User: The target is translation initiation factor IF-1, a small protein that helps bacteria start protein synthesis. Where does this nanobody sit on it?

Target: MAKEEAITVDGTVLEPLPNAMFRVELENGHKVLAHISGKMRMHYIRILPGDKVTVELSPYDLSKGRITYRKK

Starting nanobody: QVQLVESGGGVVQPGRSLRLSCAASGFTIRTSMMGWYRQAPGKQRELVASIIGGSGFINYADSVKGRFTISRDNSKNTMYLQMNSLKPEDTAVYYCARDDPYRVRRRGDYTYWGQGTQVTVSS

A model of the two together, with the target as the first chain:
Amino acid sequence: MAKEEAITVDGTVLEPLPNAMFRVELENGHKVLAHISGKMRMHYIRILPGDKVTVELSPYDLSKGRITYRKK
Amino acid sequence: QVQLVESGGGVVQPGRSLRLSCAASGFTIRTSMMGWYRQAPGKQRELVASIIGGSGFINYADSVKGRFTISRDNSKNTMYLQMNSLKPEDTAVYYCARDDPYRVRRRGDYTYWGQGTQVTVSS
């Protein structure tokens, strides 16, 4: 049921990392590594510390995700 | 059923070390969001260290970086916290936990807690 679907959660960007990666703090307090989506990269969306984002976590490794939306 | 059992707490002098263990059953720690929390008297429970997912991604609170080391042995389904250079401010009940990425305001209780193990650092 839910195991095949991406886990979509909200988080706050803590810091940028190399290769368009970011450390993101989830609402549960855990920190994960996330890259920006290809769509956001193609549109030159800037992600800054403090930004609220939506992250799709990998069902195969919950420490990794993809930022798909920047709120505000 | 999910169970988490902490052990290894005790009373030690400042500068000494302790190693906490968290034996888990009812789920696999390798694929989970696992963490050590602590709660000192009169304070809120705080996340001290985490180890997440298959890659074993690790984070520490600033207050313990360089002194504490989180680890796990996936074959024993057990998580550890090595606490070196202990200080009086490390005195707390330490809990291991399995967190869920949806824990905030989701239906049901997504965080599973152990019963805690007391660590007291005093002369």

Expert: The site centers on target H30 and L62, which binder M33 and I52 both touch. CDR2 also meets target K31 to L33, D61 and S63, while CDR3 reaches target I7 and E27. Numbering runs sequentially along each chain, not by an antibody scheme. All structures and binding outcomes here are a model's predictions, not assay measurements.

User: Binder P101, in CDR3, rests against target I7. What does P to L at position 101 do?

Expert: The mutant ranks worse, so proline stays. The model cannot place this nanobody reliably. Leucine is also hydrophobic, so the missing property may be proline's restraint on the backbone.

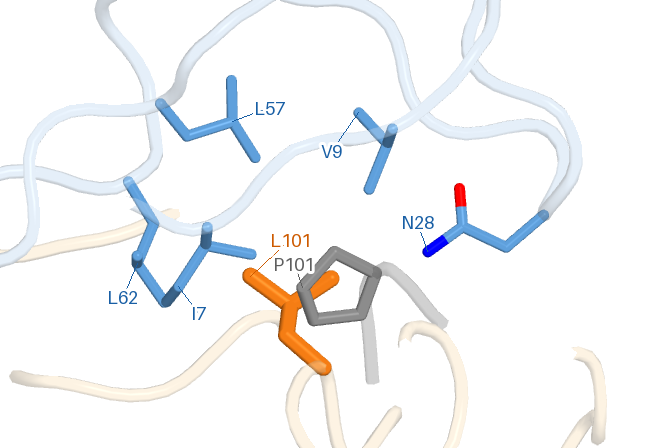
P to L at position 101, with the old side chain gray, the new one orange, and target residues, including I7, V9 and L62, blue. These views use one predicted model apiece and draw its polar contacts as dashes; a bond that most other predictions lack is treated as absent in the text.

User: And P to K at position 101, beside that same I7?

Expert: Computed binding goes down, and no dependable pose emerges. Lysine probably loosens the loop too, while bringing charge to a nonpolar spot.

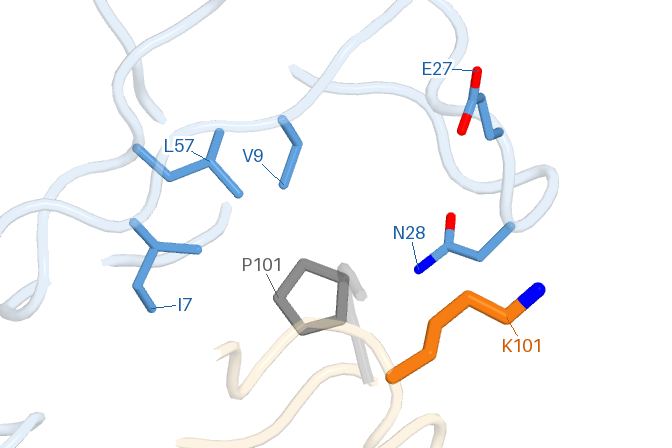
P to K at position 101, laid onto the earlier design's pose, with target I7, V9 and E27.

User: Binder F57, in CDR2, lies against target V32, L33 and S63. What about F to Y at position 57?

Expert: The ranking is about the same, so phenylalanine stays. Tyrosine keeps those contacts, touches target K31 and hydrogen bonds to target R23. The shared ring probably does most of the work.

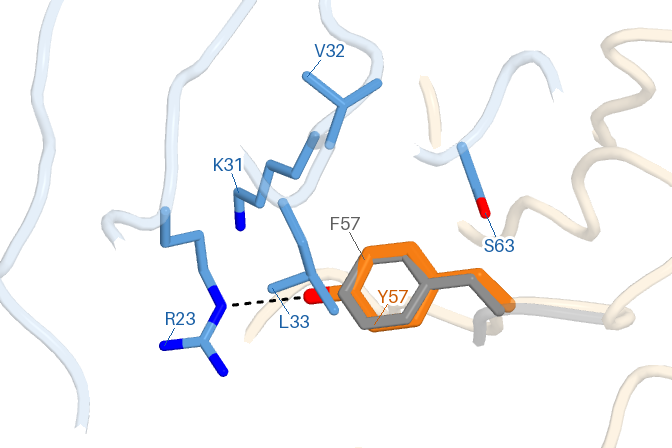
F to Y at position 57, with target R23, V32, L33 and S63.

User: Binder R103, in CDR3, has no consistent target partner. How does R to S at position 103 fare?

Expert: The predicted effect is neutral, and the edit is not kept. Serine only grazes target N28, so neither side chain seems to contribute much.

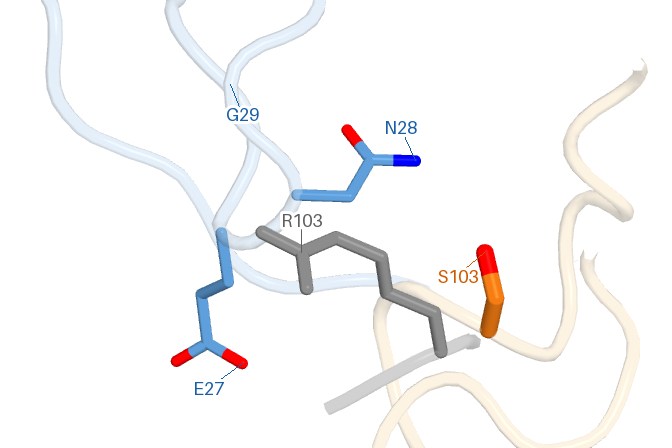
R to S at position 103, with target E27, N28 and G29.

User: Binder M33, in CDR1, touches target H30 and L62. What comes of M to F at position 33?

Expert: Computed binding holds about level, and methionine stays. The ring keeps both contacts and adds target L26 and L57, while binder S50 gains a hydrogen bond to target H30. However, binder I52 loses target H30 and L62, and binder F57 loses target V32. The gains and losses may cancel.

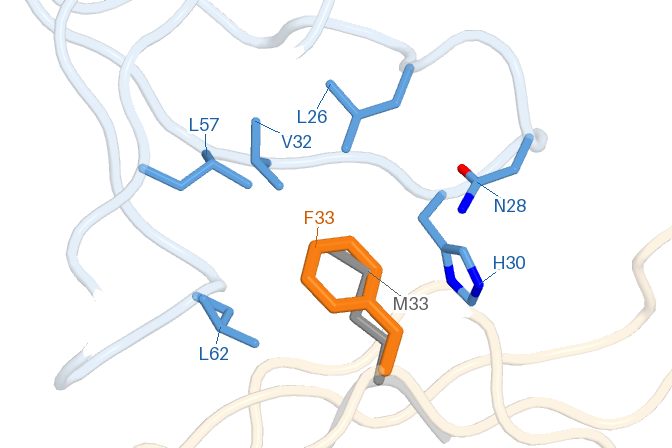
M to F at position 33, with target L26, H30, L57 and L62.

User: What about F to I at position 57, replacing the ring on target V32, L33 and S63?

Expert: The calculation disfavors it, and the nanobody's placement becomes uncertain. A short, branched side chain probably cannot cover this stretch as a flat ring does.

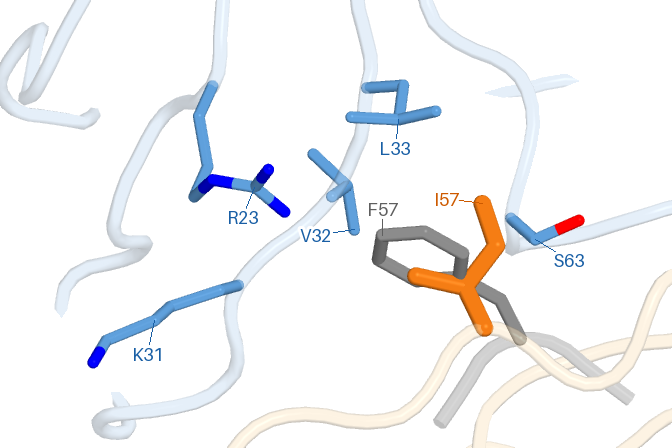
F to I at position 57, with target V32, L33 and S63.

User: Binder G54, in CDR2, just brushes target D61. What happens with G to P at position 54?

Expert: The modelled interface improves, and this mutant becomes the working design. Proline sits against target D61. It offers more contact surface than glycine and may also steady the loop.

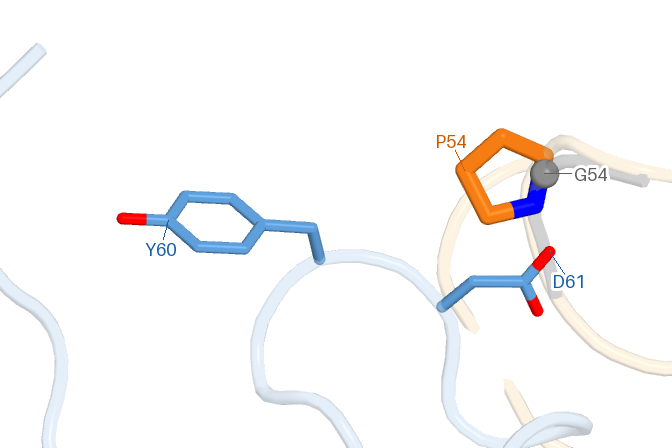
G to P at position 54, with target Y60 and D61.

User: Binder I52, in CDR2, contacts target H30, L62 and S63. How about I to Y at position 52?

Expert: It ranks far worse than the working design. The model finds no convincing arrangement, plausibly because tyrosine is too large for the space that isoleucine fills.

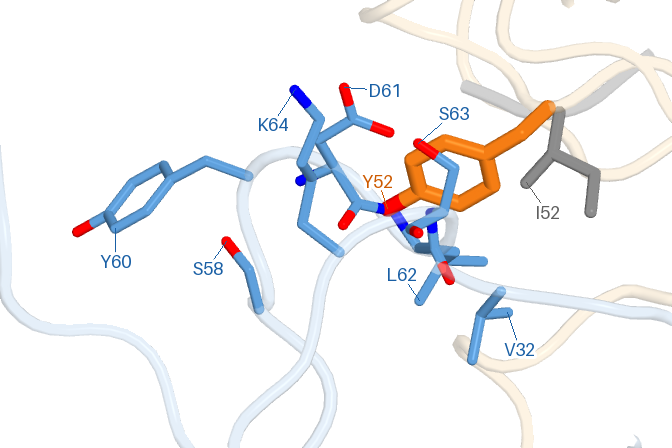
I to Y at position 52, laid onto the earlier design's pose, with target D61, L62 and S63.

User: Binder V104, in CDR3, leans on target E27. What does V to G at position 104 do?

Expert: Computed binding goes up, and the edit joins P54 in the working design. Glycine has no lasting contact itself, but others shift. Binder Y37 hydrogen bonds to target H30, binder D99 makes a backbone hydrogen bond to target N28, and binder D100 meets target L62. Binder Y102 loses its packing against target I7, and binder R105 its hydrogen bond to the target T8 backbone. Glycine's flexibility may let CDR3 settle differently.

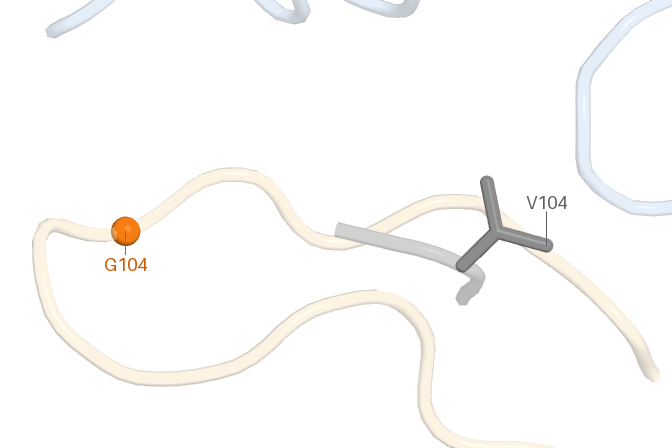
V to G at position 104, with the old binder laid onto the new pose and no target residue close enough to draw.

User: And M to P at position 33, where methionine meets target H30 and L62?

Expert: The modelled interface deteriorates sharply, leaving no trustworthy pose. Proline lacks both the reach and the backbone NH of methionine or phenylalanine, so it may leave a gap and distort the chain.

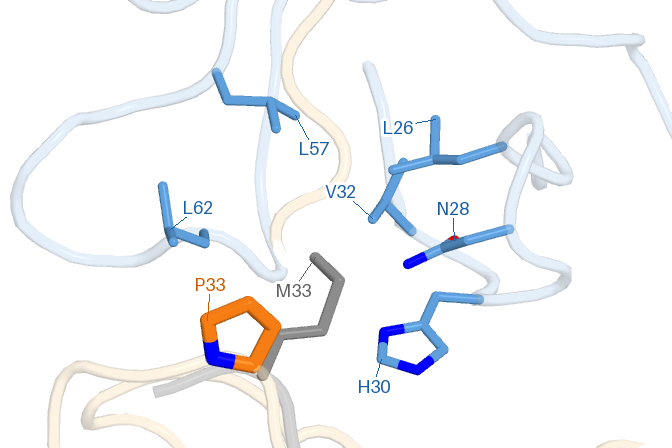
M to P at position 33, with target L26, H30 and L62.

User: Binder R103 now grazes target I7. What about R to T at position 103?

Expert: The ranking hardly moves, so arginine stays. Threonine finds no regular partner, and the hydrogen bond from binder Y37 to target H30 disappears, apparently at little cost.

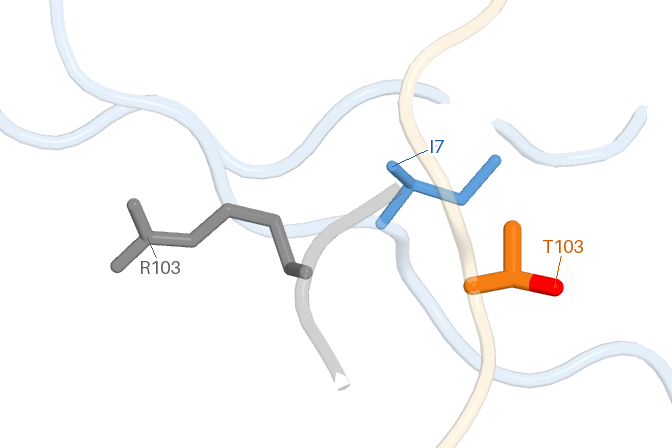
R to T at position 103, with the old binder laid onto the new pose and target I7 drawn.

User: Binder D109, in CDR3, makes slight contact with target N28. How does D to Y at position 109 fare?

Expert: The predicted effect is strongly positive, and Y109 enters the working design. Tyrosine lies against target V9 and N28. Binder G104 forms a backbone-to-backbone hydrogen bond with target A6, and binder R107 meets target T8. Binder P101 leaves target V9 and takes over from binder D100 on target L62. A ring likely suits the nonpolar valine better than a carboxylate does, and may anchor CDR3 along this strand.

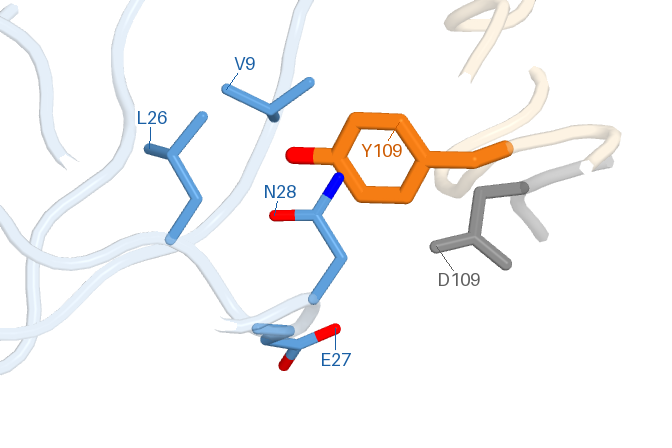
D to Y at position 109, with target V9, L26, E27 and N28.

User: Binder Y102, in CDR3, now only skims target A6 and I7. What follows from Y to F at position 102?

Expert: Computed binding is essentially unchanged, and tyrosine stays. Phenylalanine lightly touches target A6, I7 and T8, and the hydroxyl appears dispensable.

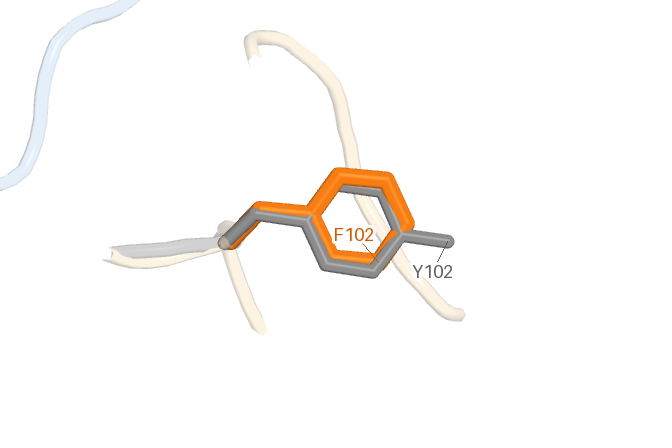
Y to F at position 102, with no target residue near enough to show.

User: Binder R106, in CDR3, brushes target T8. What about R to G at position 106?

Expert: The calculation has no clear preference, so arginine remains. Glycine brushes the same residue, and binder R107 gains a hydrogen bond to target T54. The long side chain at 106 seems to add little.

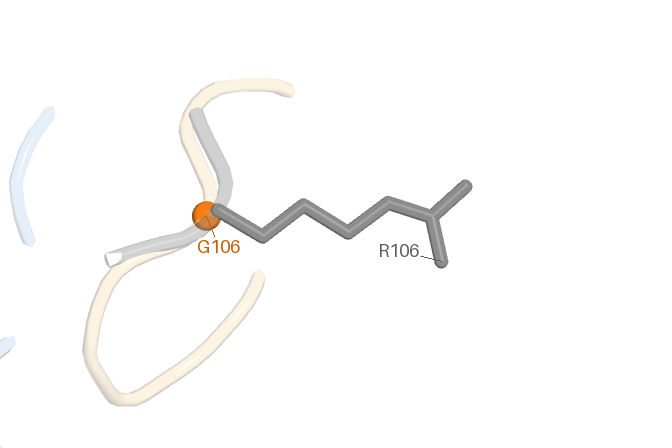
R to G at position 106, with no target residue within drawing range.

User: What does F to T at position 57 do, given the ring's contacts with target V32, L33 and S63?

Expert: The predicted effect is negative. Threonine touches and hydrogen bonds to target S63 but loses target V32 and L33, while binder M33 picks up target L26. A polar contact apparently cannot replace the ring's broad coverage.

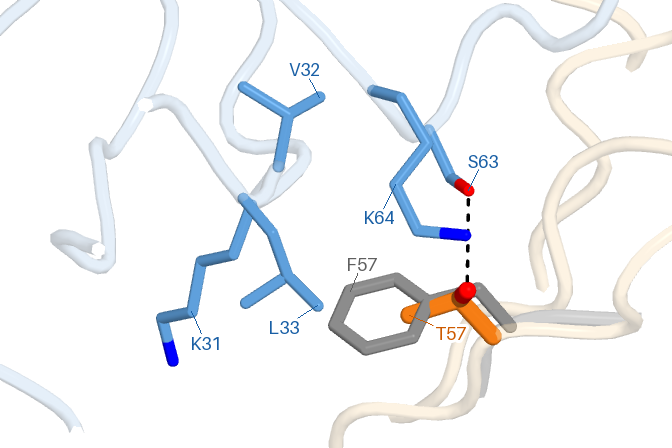
F to T at position 57, with target V32, L33 and S63.

User: And Y to W at position 102, where tyrosine skims target A6 and I7?

Expert: It ranks about level with the working design and is not kept. Tryptophan makes only glancing contact with target A6, I7 and T8. Ring size probably matters little at this edge.

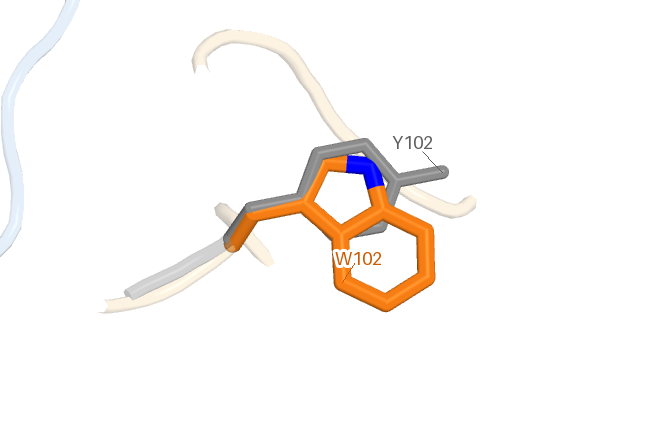
Y to W at position 102, with no target residue close enough to appear.

User: Binder G35, in CDR1, is just within reach of target H30. What comes of G to K at position 35?

Expert: Computed binding goes down steeply. Lysine contacts target H30 and hydrogen bonds to the target N28 backbone, but binder L47 loses target G29 and H30, and binder S50 also loses that histidine. The long, charged side chain probably crowds a close fit.

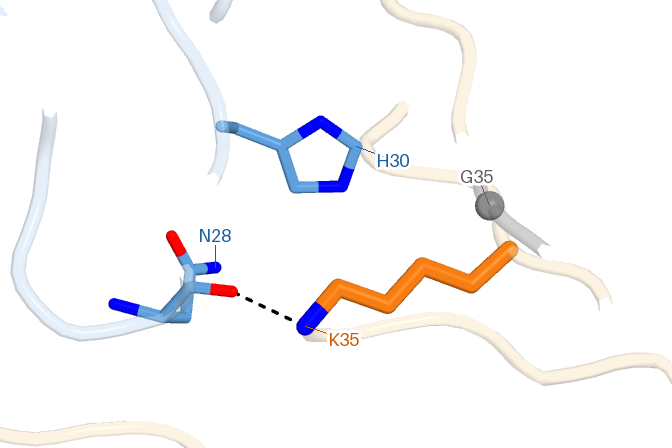
G to K at position 35, with target N28 and H30.

User: How about I to L at position 52, where isoleucine meets target H30, L62 and S63?

Expert: This mutant is disfavored by the calculation. Leucine keeps target H30 and S63 but loses L62, although binder P54 gains target Y60. The two side chains are the same size, so branching shape likely matters.

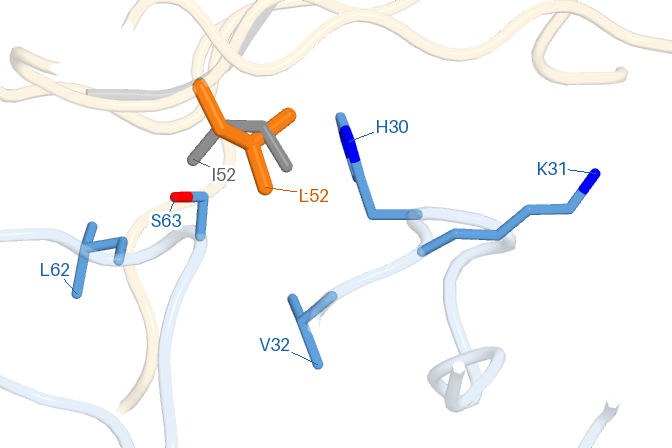
I to L at position 52, with target H30, L62 and S63.

User: Which design is best overall?

Expert: It is the working design carrying G to P at position 54, V to G at position 104 and D to Y at position 109. It ranks far better than the start, and its interface is predicted with confidence.

Final nanobody: QVQLVESGGGVVQPGRSLRLSCAASGFTIRTSMMGWYRQAPGKQRELVASIIGPSGFINYADSVKGRFTISRDNSKNTMYLQMNSLKPEDTAVYYCARDDPYRGRRRGYYTYWGQGTQVTVSS

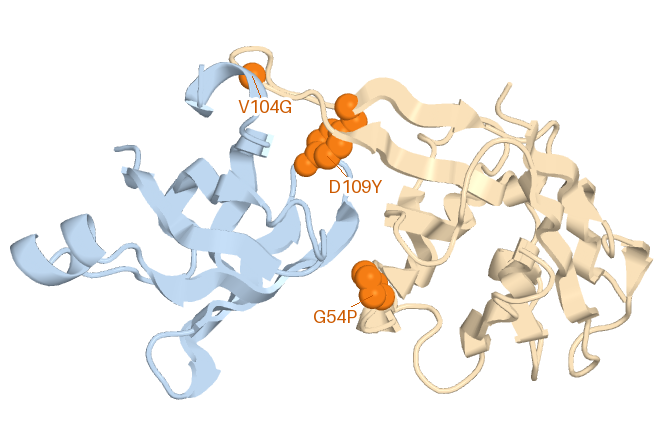
The whole final complex, with the target pale blue, the binder pale orange and side chains that differ from the start as orange spheres.

User: What does this target want from a binder?

Expert: The predictions favor a snug, nonpolar fit around target H30 and L62, with methionine or phenylalanine at binder position 33, isoleucine at 52 and glycine leaving room at 35. They favor an aromatic ring at 57 against target V32 and L33, and tyrosine at 109 against target V9 and N28. In the loops, they prefer proline at 54 and 101 and glycine at 104.

Binder S55, N59 and D99 supply modelled hydrogen bonds, and binder R107 forms a salt bridge with target D10 while lying near the like charge of target K71, though no mutant tests these positions. The edits at 102, 103 and 106 make little difference.

The predictions argue most strongly against proline at 33, lysine at 35 and tyrosine at 52, and also against leucine at 52, leucine or lysine at 101, and removing the ring at 57.